# Designing a minibinder against UPF0235 protein C4K48_09130

The target is UPF0235 protein C4K48_09130, from a Thorarchaeota archaeon.

Target sequence: MEAVDILIDMSEKSIWENERGTFIKVIVRPNSRSKEFVSEMTPEAVHLNLTGPAREGKANTELVKRMAKTLGVTTGTITMVAGHRSREKTLLVTDITREVVIQKLSEAI

Starting binder: DLDPEEQKYIRALAFLIRLMANLVRRYVARQRRAAAAGGAGGRRERRRLRERFIRQFNLWLEAALRVLERLIEYLERKRQQ

This is the structural model for those sequences.
Amino acid sequence: MEAVDILIDMSEKSIWENERGTFIKVIVRPNSRSKEFVSEMTPEAVHLNLTGPAREGKANTELVKRMAKTLGVTTGTITMVAGHRSREKTLLVTDITREVVIQKLSEAI
Amino acid sequence: DLDPEEQKYIRALAFLIRLMANLVRRYVARQRRAAAAGGAGGRRERRRLRERFIRQFNLWLEAALRVLERLIEYLERKRQQ
Repeated sequence: MEAVDILIDMSEKSIWENERGTFIKVIVRPNSRSKEFVSEMTPEAVHLNLTGPAREGKANTELVKRMAKTLGVTTGTITMVAGHRSREKTLLVTDITREVVIQKLSEAI
Repeated sequence: DLDPEEQKYIRALAFLIRLMANLVRRYVARQRRAAAAGGAGGRRERRRLRERFIRQFNLWLEAALRVLERLIEYLERKRQQ
């Protein structure tokens, strides 16, 4: 019998937790003039607005910095585990639960 | 007396409802600030805020309905045992 994560229906494929920490799948929009960092939370991804350009590491650095601020954690707890060169990225955040991540992100909307 | 699966469904529903309620409170406050700013800028901001709110609220409402449907299905199966 598989474990059923009932909270996942709002974030079914976008936020999950295991013994390493909480993973967040994000889709970033670079060069955005939007005021909001978190634009939308869907079951598939958390959509984010970044102000910097999409090239090199600038967007990745801004993403980690703003995500840390939003979650109330240090940048050192956040590791980009996939998507370094893609607008679709996966972050691992240690020492924070899935429920708290969902709550903090939802408060930024 | 709720079994562990029923408790999980109820907690998920309560959590989603709380998220939606908080979104409404923030939306109302944001609309008031945009209205106080006035003019064409205020009108554009109010429209932007409304569209953003509707999208997120509907996404969370859909999630809550799916959890409720799963809970109902679970209770039906349990009753038939």

Every structure and binding effect described here is a computational prediction, not a measurement.

## R26Y, R52W and A63I

What happens when three binder positions take tyrosine, tryptophan and isoleucine? Predicted affinity falls sharply, and no reliable bound arrangement emerges. In the parent sequence, R26 on the first helix hydrogen-bonds to the backbone of target S106 and I109. On the second helix, R52 bonds to target V38's backbone and A63 rests against target M10. Losing the arginines' long reach could matter, as could crowding at position 63.

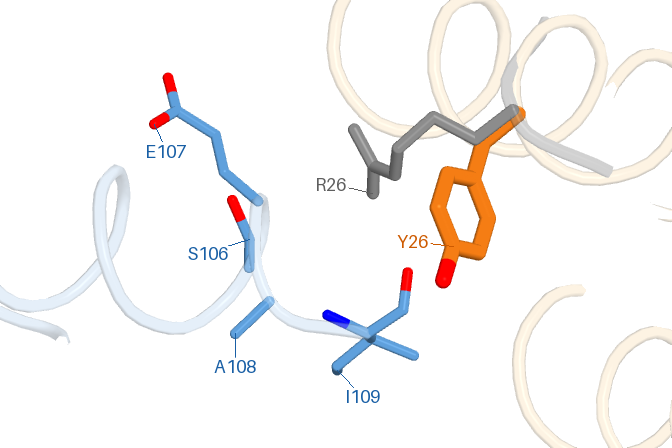
R26Y laid onto the parent's pose near target S106, E107 and I109, with the old side chain gray, the new one orange and the target blue. In every panel, a dashed line is a polar contact in that particular model; the description keeps to bonds found in a majority of the models.

## A12N, R18M and R26F

How do these three changes to the first helix fare? The modelled interaction gets much weaker. F26 still lies against target E107, but its ring cannot donate arginine's hydrogen bonds. N12 touches target I8 instead of I6, while position 18 has no lasting contact either way. The missing backbone bonds are a plausible cause, though not an isolated one.

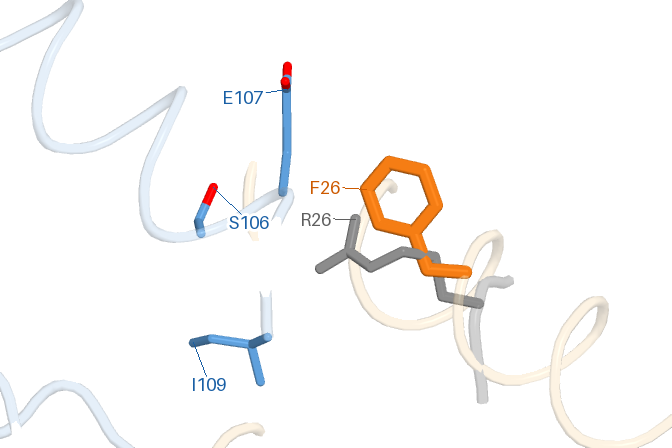
R26F beside target S106, E107 and I109.

## L16E

Can glutamate replace a leucine on the first helix? This design outperforms the parent in silico. L16 lay against target M10, whereas E16 hydrogen-bonds to target S11, despite the like charge of target E12 nearby. Binder R18 and R52 also gain salt bridges to target E99 and E36. These polar links appear to outweigh some lost hydrophobic contact, and L16E joins the parent sequence.

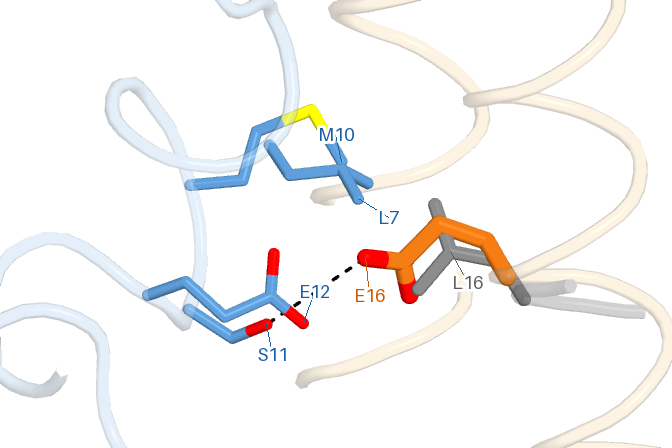
L16E with target L7, M10, S11 and E12.

## E16W, R48Y and L59Y

What do three new aromatic side chains do? They are expected to reduce affinity. W16 returns to target M10 and gives up the bond to S11, while Y48 loses the salt bridge to target E36. On the second helix, Y59 reaches target M41, T42 and P43 and bonds to M10's backbone, but the added contact evidently does not rescue the combination.

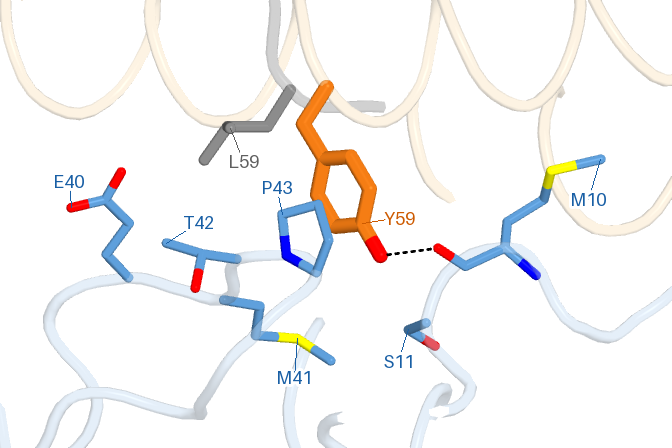
L59Y among target M10, S11 and E40 to P43.

## L59Y

How does this tyrosine behave alone? It is predicted to destabilize the complex severely. L59 only grazes target E40 to T42, whereas Y59 lies against target S11, E12 and M41 to P43, with a hydrogen bond to S11's backbone. Binder E45 also ends up near the like charge of target E36. That may cost something, but the contacts do not explain so large a drop.

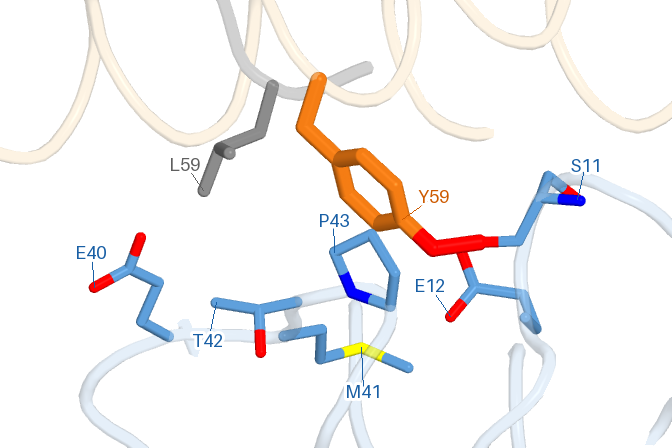
L59Y with target S11, E12 and E40 to P43.

## R48Y

And the tyrosine at position 48 by itself? Predicted affinity stays about level. R48, on the second helix, pairs with target E36 but also sits near the positive K35. Y48 touches and hydrogen-bonds to E36, while binder R52 loses its salt bridge there. Gains and losses seem to cancel, and the parent keeps R48.

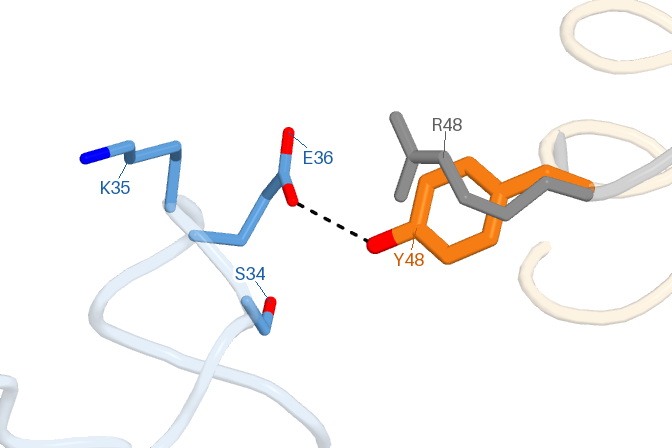
R48Y beside target S34, K35 and E36.

## R48Y, L59Y and E62N

What if both tyrosines come with an asparagine at position 62? The design underperforms badly in silico. Y48 now only brushes target E36, Y59 hydrogen-bonds to target E12, and binder R70 loses its salt bridge to target D9. Position 62 has no regular partner before or after. The result resembles L59Y alone, making that change the likeliest contributor.

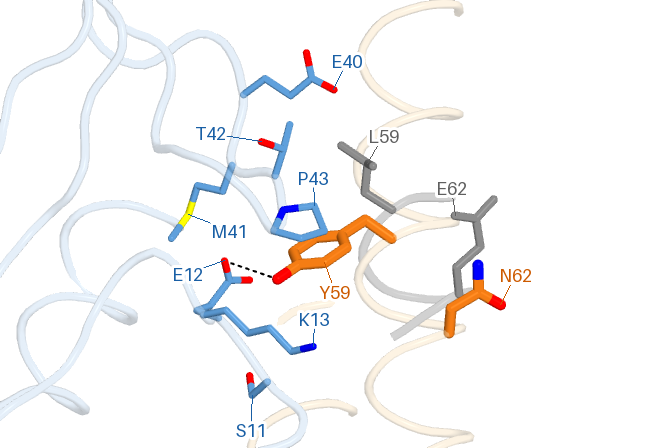
L59Y and E62N with target S11 to K13 and E40 to P43.

## L71F

Does a larger hydrophobic residue late in the second helix matter? The modelled interaction is essentially unchanged. Neither leucine nor phenylalanine keeps contact with the target, so the ring has nothing there to grip. Binder V67 loses touch with target M10 at no apparent cost, and L71 stays.

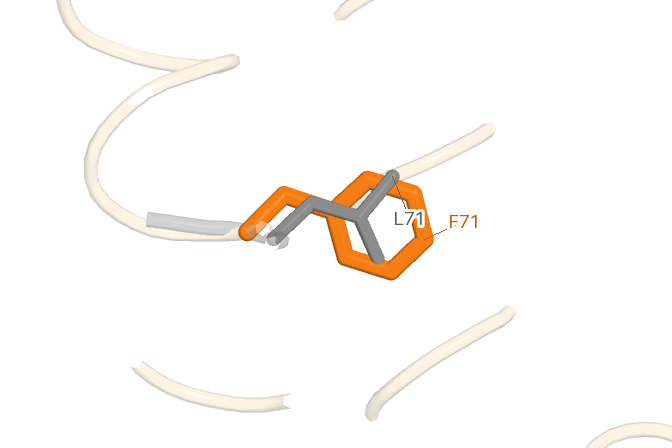
L71F, with no target residue close enough to draw.

## Y9K, E16D and L19R

What comes of placing these charged residues along the first helix? Predicted affinity drops steeply, and the binder shifts on the target. K9 loses the tyrosine's contact with target I6. D16, one carbon shorter than glutamate, no longer bonds to target S11. R19 puts a charge against hydrophobic target M10 and I102, and the salt bridges to target E99 and D9 disappear. Any of these could contribute.

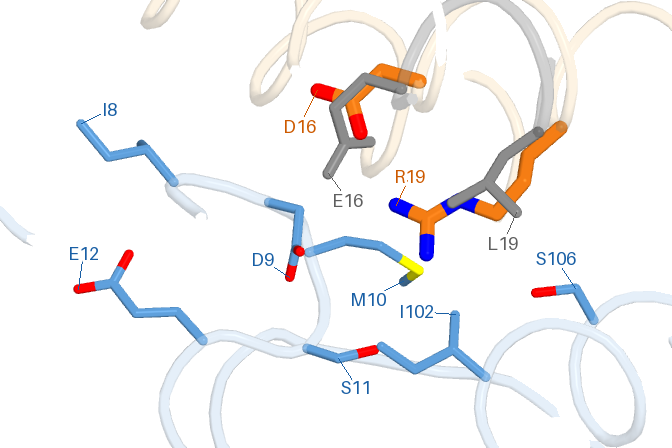
L19R and E16D with target I8 to E12, I102 and S106.

## F15L, L59Y and R70K

How does L59Y fare alongside changes at positions 15 and 70? The modelled interaction gets stronger, and all three enter the parent sequence. L15 keeps phenylalanine's contact with target I102 but leaves E99, and K70 gives up the salt bridge to target D9. Y59 lies on target E40, T42 and P43 without its earlier bonds to the M10 to E12 loop, where binder A12 and E16 gain contact.

Since L59Y alone was predicted to be very harmful, its value seems to depend on context. Perhaps the other changes let the helices settle differently, but no single change can claim the gain.

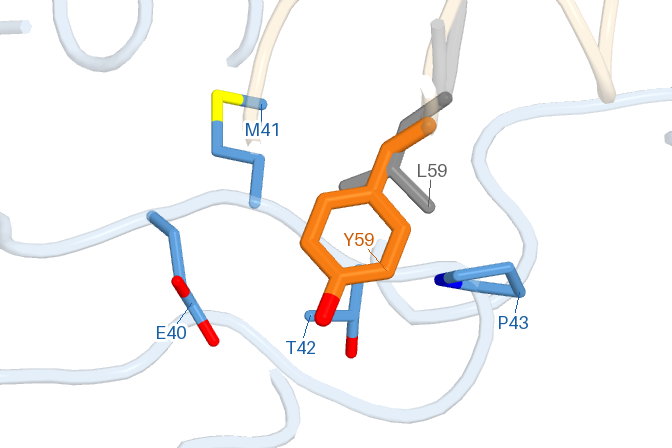
L59Y against target E40, M41, T42 and P43.

## D1H, A12E and E62N

What about a histidine at the binder's start, with changes in both helices? The combination is expected to reduce affinity greatly, and its placement is uncertain. Binder D1 and E62 have no stable target contacts in the parent, but A12 sits against target M10. A larger, charged glutamate may fit poorly there.

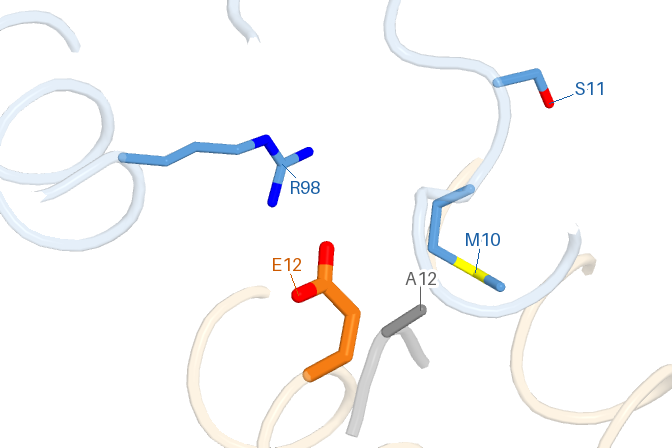
A12E near target M10, S11 and R98.

## I54E, E62N and A63N

Can the second helix take these three polar replacements? This design underperforms the parent in silico. Positions 54 and 62 stay off the target. A63 only skims target S11 and E12, whereas N63 presses on S11 and hydrogen-bonds to E12. Binder A12 and E16 lose packing against that same loop, so the new bond may come at their expense.

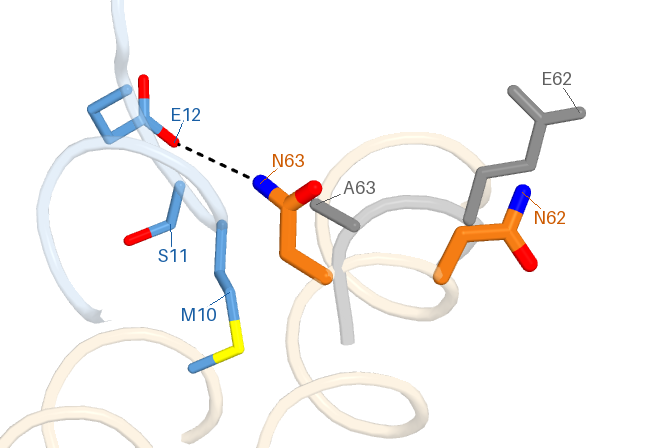
A63N and E62N beside target M10, S11 and E12.

## L15V, R26L and A63G

What happens when three side chains get smaller? The changes are predicted to destabilize the complex greatly, leaving no trustworthy pose. Leucine cannot reproduce R26's hydrogen bond to target S106, valine may fall short of target I102, and glycine tends to loosen helices. Their separate effects are unknown.

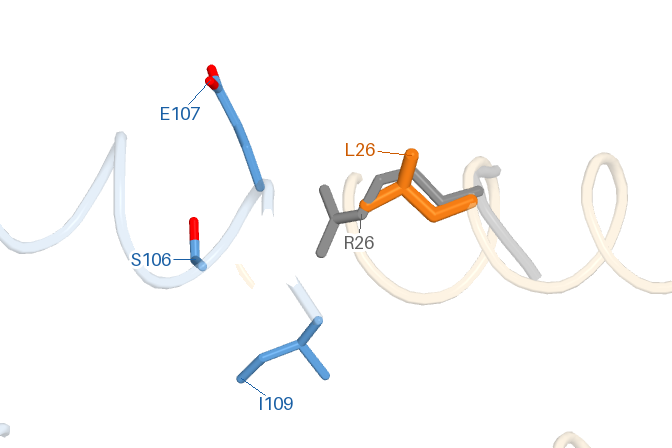
R26L overlaid on the parent's pose near target S106, E107 and I109.

## E16R, R26K and A63L

How do a charge reversal, a lysine and a leucine work together? The modelled interaction becomes far weaker, with no dependable docking. R16 might be expected to suit target E12, but it removes the glutamate that bonds to target S11. Leucine adds bulk beside the same loop, and K26 keeps arginine's charge without its branched hydrogen-bonding tip. Charge matching alone appears insufficient.

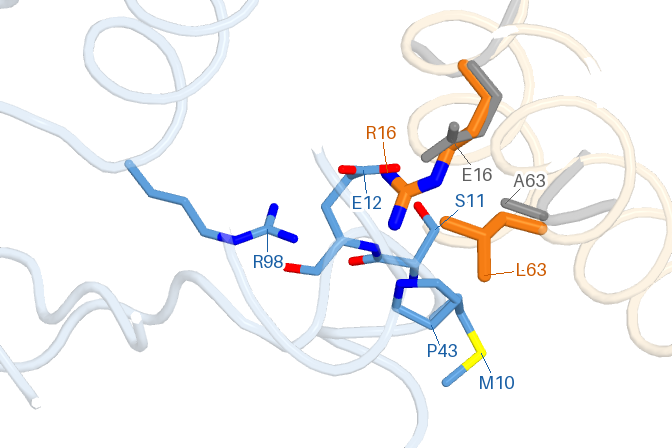
E16R and A63L overlaid on the parent's pose near target M10 to E12, P43 and R98.

## L19A, R26M and R48Q

Can alanine stand in for a leucine while two arginines turn neutral? Predicted affinity falls a long way, and the binder's position is unresolved. The changes remove most of the side chain touching target I102, the hydrogen-bond donor for target S106 and the charge paired with target E36. Methionine offers some of arginine's length but none of its donors.

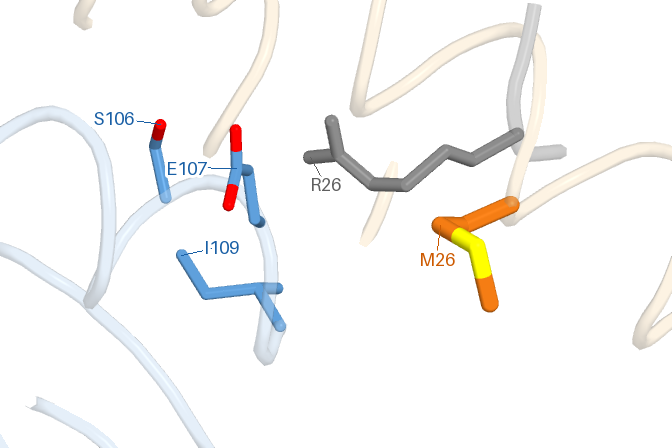
R26M near target S106, E107 and I109.

## E5P, E16W and Y59F

What do proline, tryptophan and phenylalanine bring here? The design falls far behind in silico, without a credible pose. Binder E5 touches target V4 in the parent, and proline could disturb the start of its helix. W16 again replaces the partner of target S11. F59 keeps the ring but drops the hydroxyl, whose importance cannot be judged from this combination.

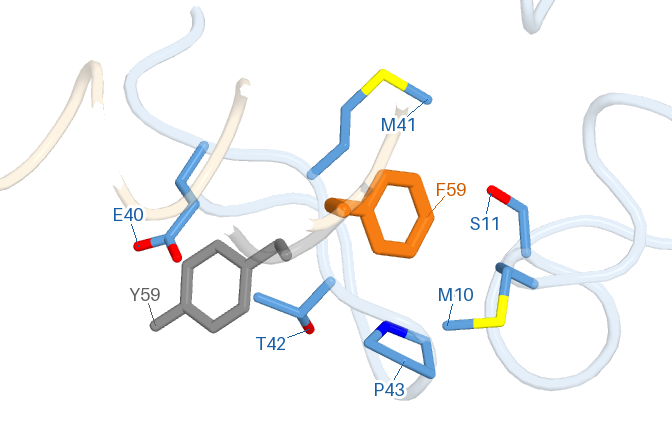
Y59F with target M10, S11 and E40 to P43.

## Y9L, R48Q and Q56M

How does the binder take these changes across both helices? They are expected to reduce affinity drastically, and no convincing complex forms. In the parent, Y9 covers target L7 and M10, R48 pairs with target E36, and Q56 hydrogen-bonds to target M41's backbone. Methionine is similar in size to glutamine but lacks its amide, so it could leave that backbone unsatisfied.

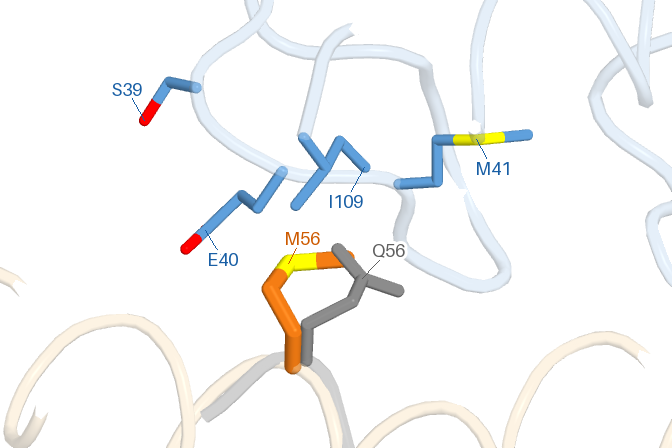
Q56M overlaid on the parent's pose near target S39 to M41 and I109.

## L19V, E45N and R48K

Are these fairly modest changes tolerated? Predicted affinity plunges, and the bound arrangement is uncertain. Valine shortens the side chain facing target I102, asparagine removes the charge that pairs with target K35, and lysine alters the geometry available to target E36. Several small mismatches may add up.

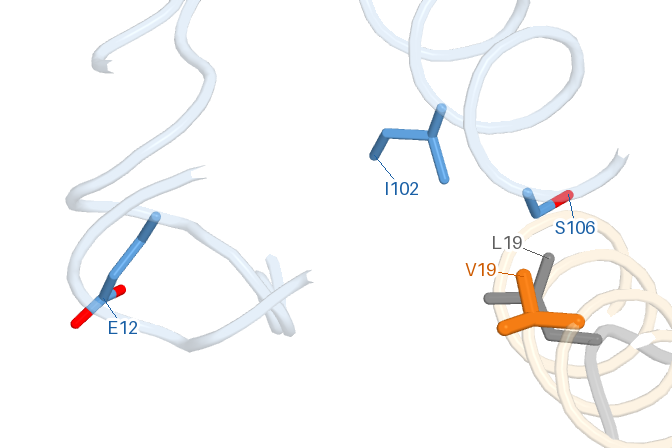
L19V beside target E12, I102 and S106.

## E62N

What does this asparagine do by itself? The design performs about as well as the parent in silico, and E62 stays. Neither side chain holds a target contact. Elsewhere, binder Y59 gains a hydrogen bond to target E40, while K70 approaches the like-charged target K13. This suggests E62N was mostly a bystander in the earlier combinations.

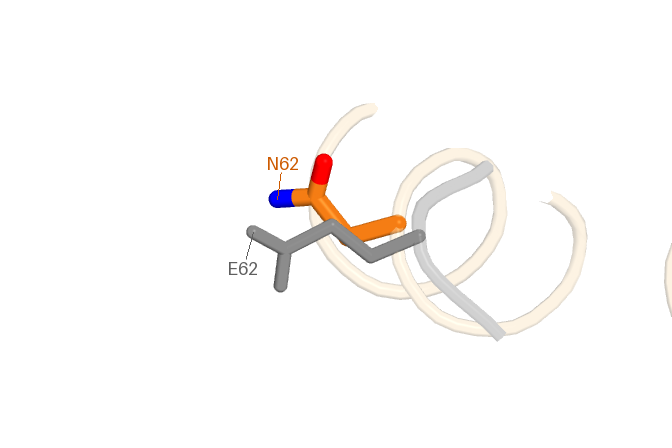
E62N, with no target residue near enough to show.

## The resulting design

The best design carries F15L, L16E, L59Y and R70K. Its predicted affinity is far above that of the start, and its interface is modelled with confidence.

Final binder: DLDPEEQKYIRALALEIRLMANLVRRYVARQRRAAAAGGAGGRRERRRLRERFIRQFNYWLEAALRVLEKLIEYLERKRQQ

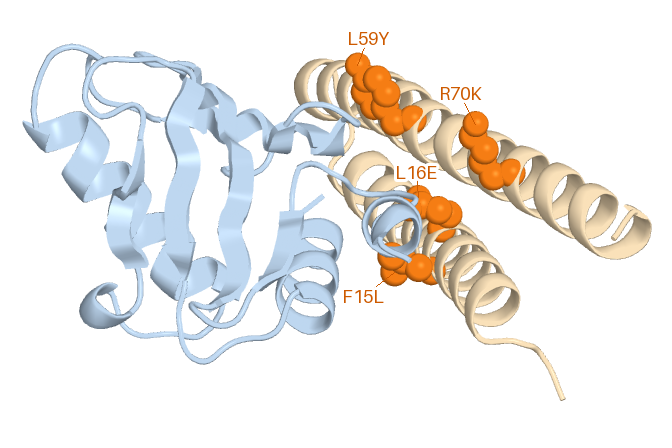
The whole complex, with the target pale blue, the binder pale orange and side chains that differ from the start as orange spheres.

## What this target wants from a binder

The predictions favor hydrophobic contact framed by well-placed polar groups. Binder Y9, A12 and V67 meet target M10, L15 and L19 meet target I102, and W60 lies against target M41, S106 and I109. Glutamate at binder position 16, bonding to target S11, is the only predicted gain traced to a single change.

They also favor side chains that hydrogen-bond to the target's backbone: R26 to S106, R30 to I109, R52 to V38, S39 and I109, and Q56 to M41. Every design replacing R26 fares far worse in silico, though each carries other changes too. Binder E45, R48 and R55 complement target K35, E36 and E40, although tyrosine at 48 was tolerated alone. Y59 is favored over target T42 and P43 only in the company of L15 and K70.

On the evidence of combined changes, the predictions discourage larger polar residues at binder position 12, shorter or charged ones at 19, and replacing E16 or A63. The changes tried alone at 62 and 71, away from the target, make little predicted difference.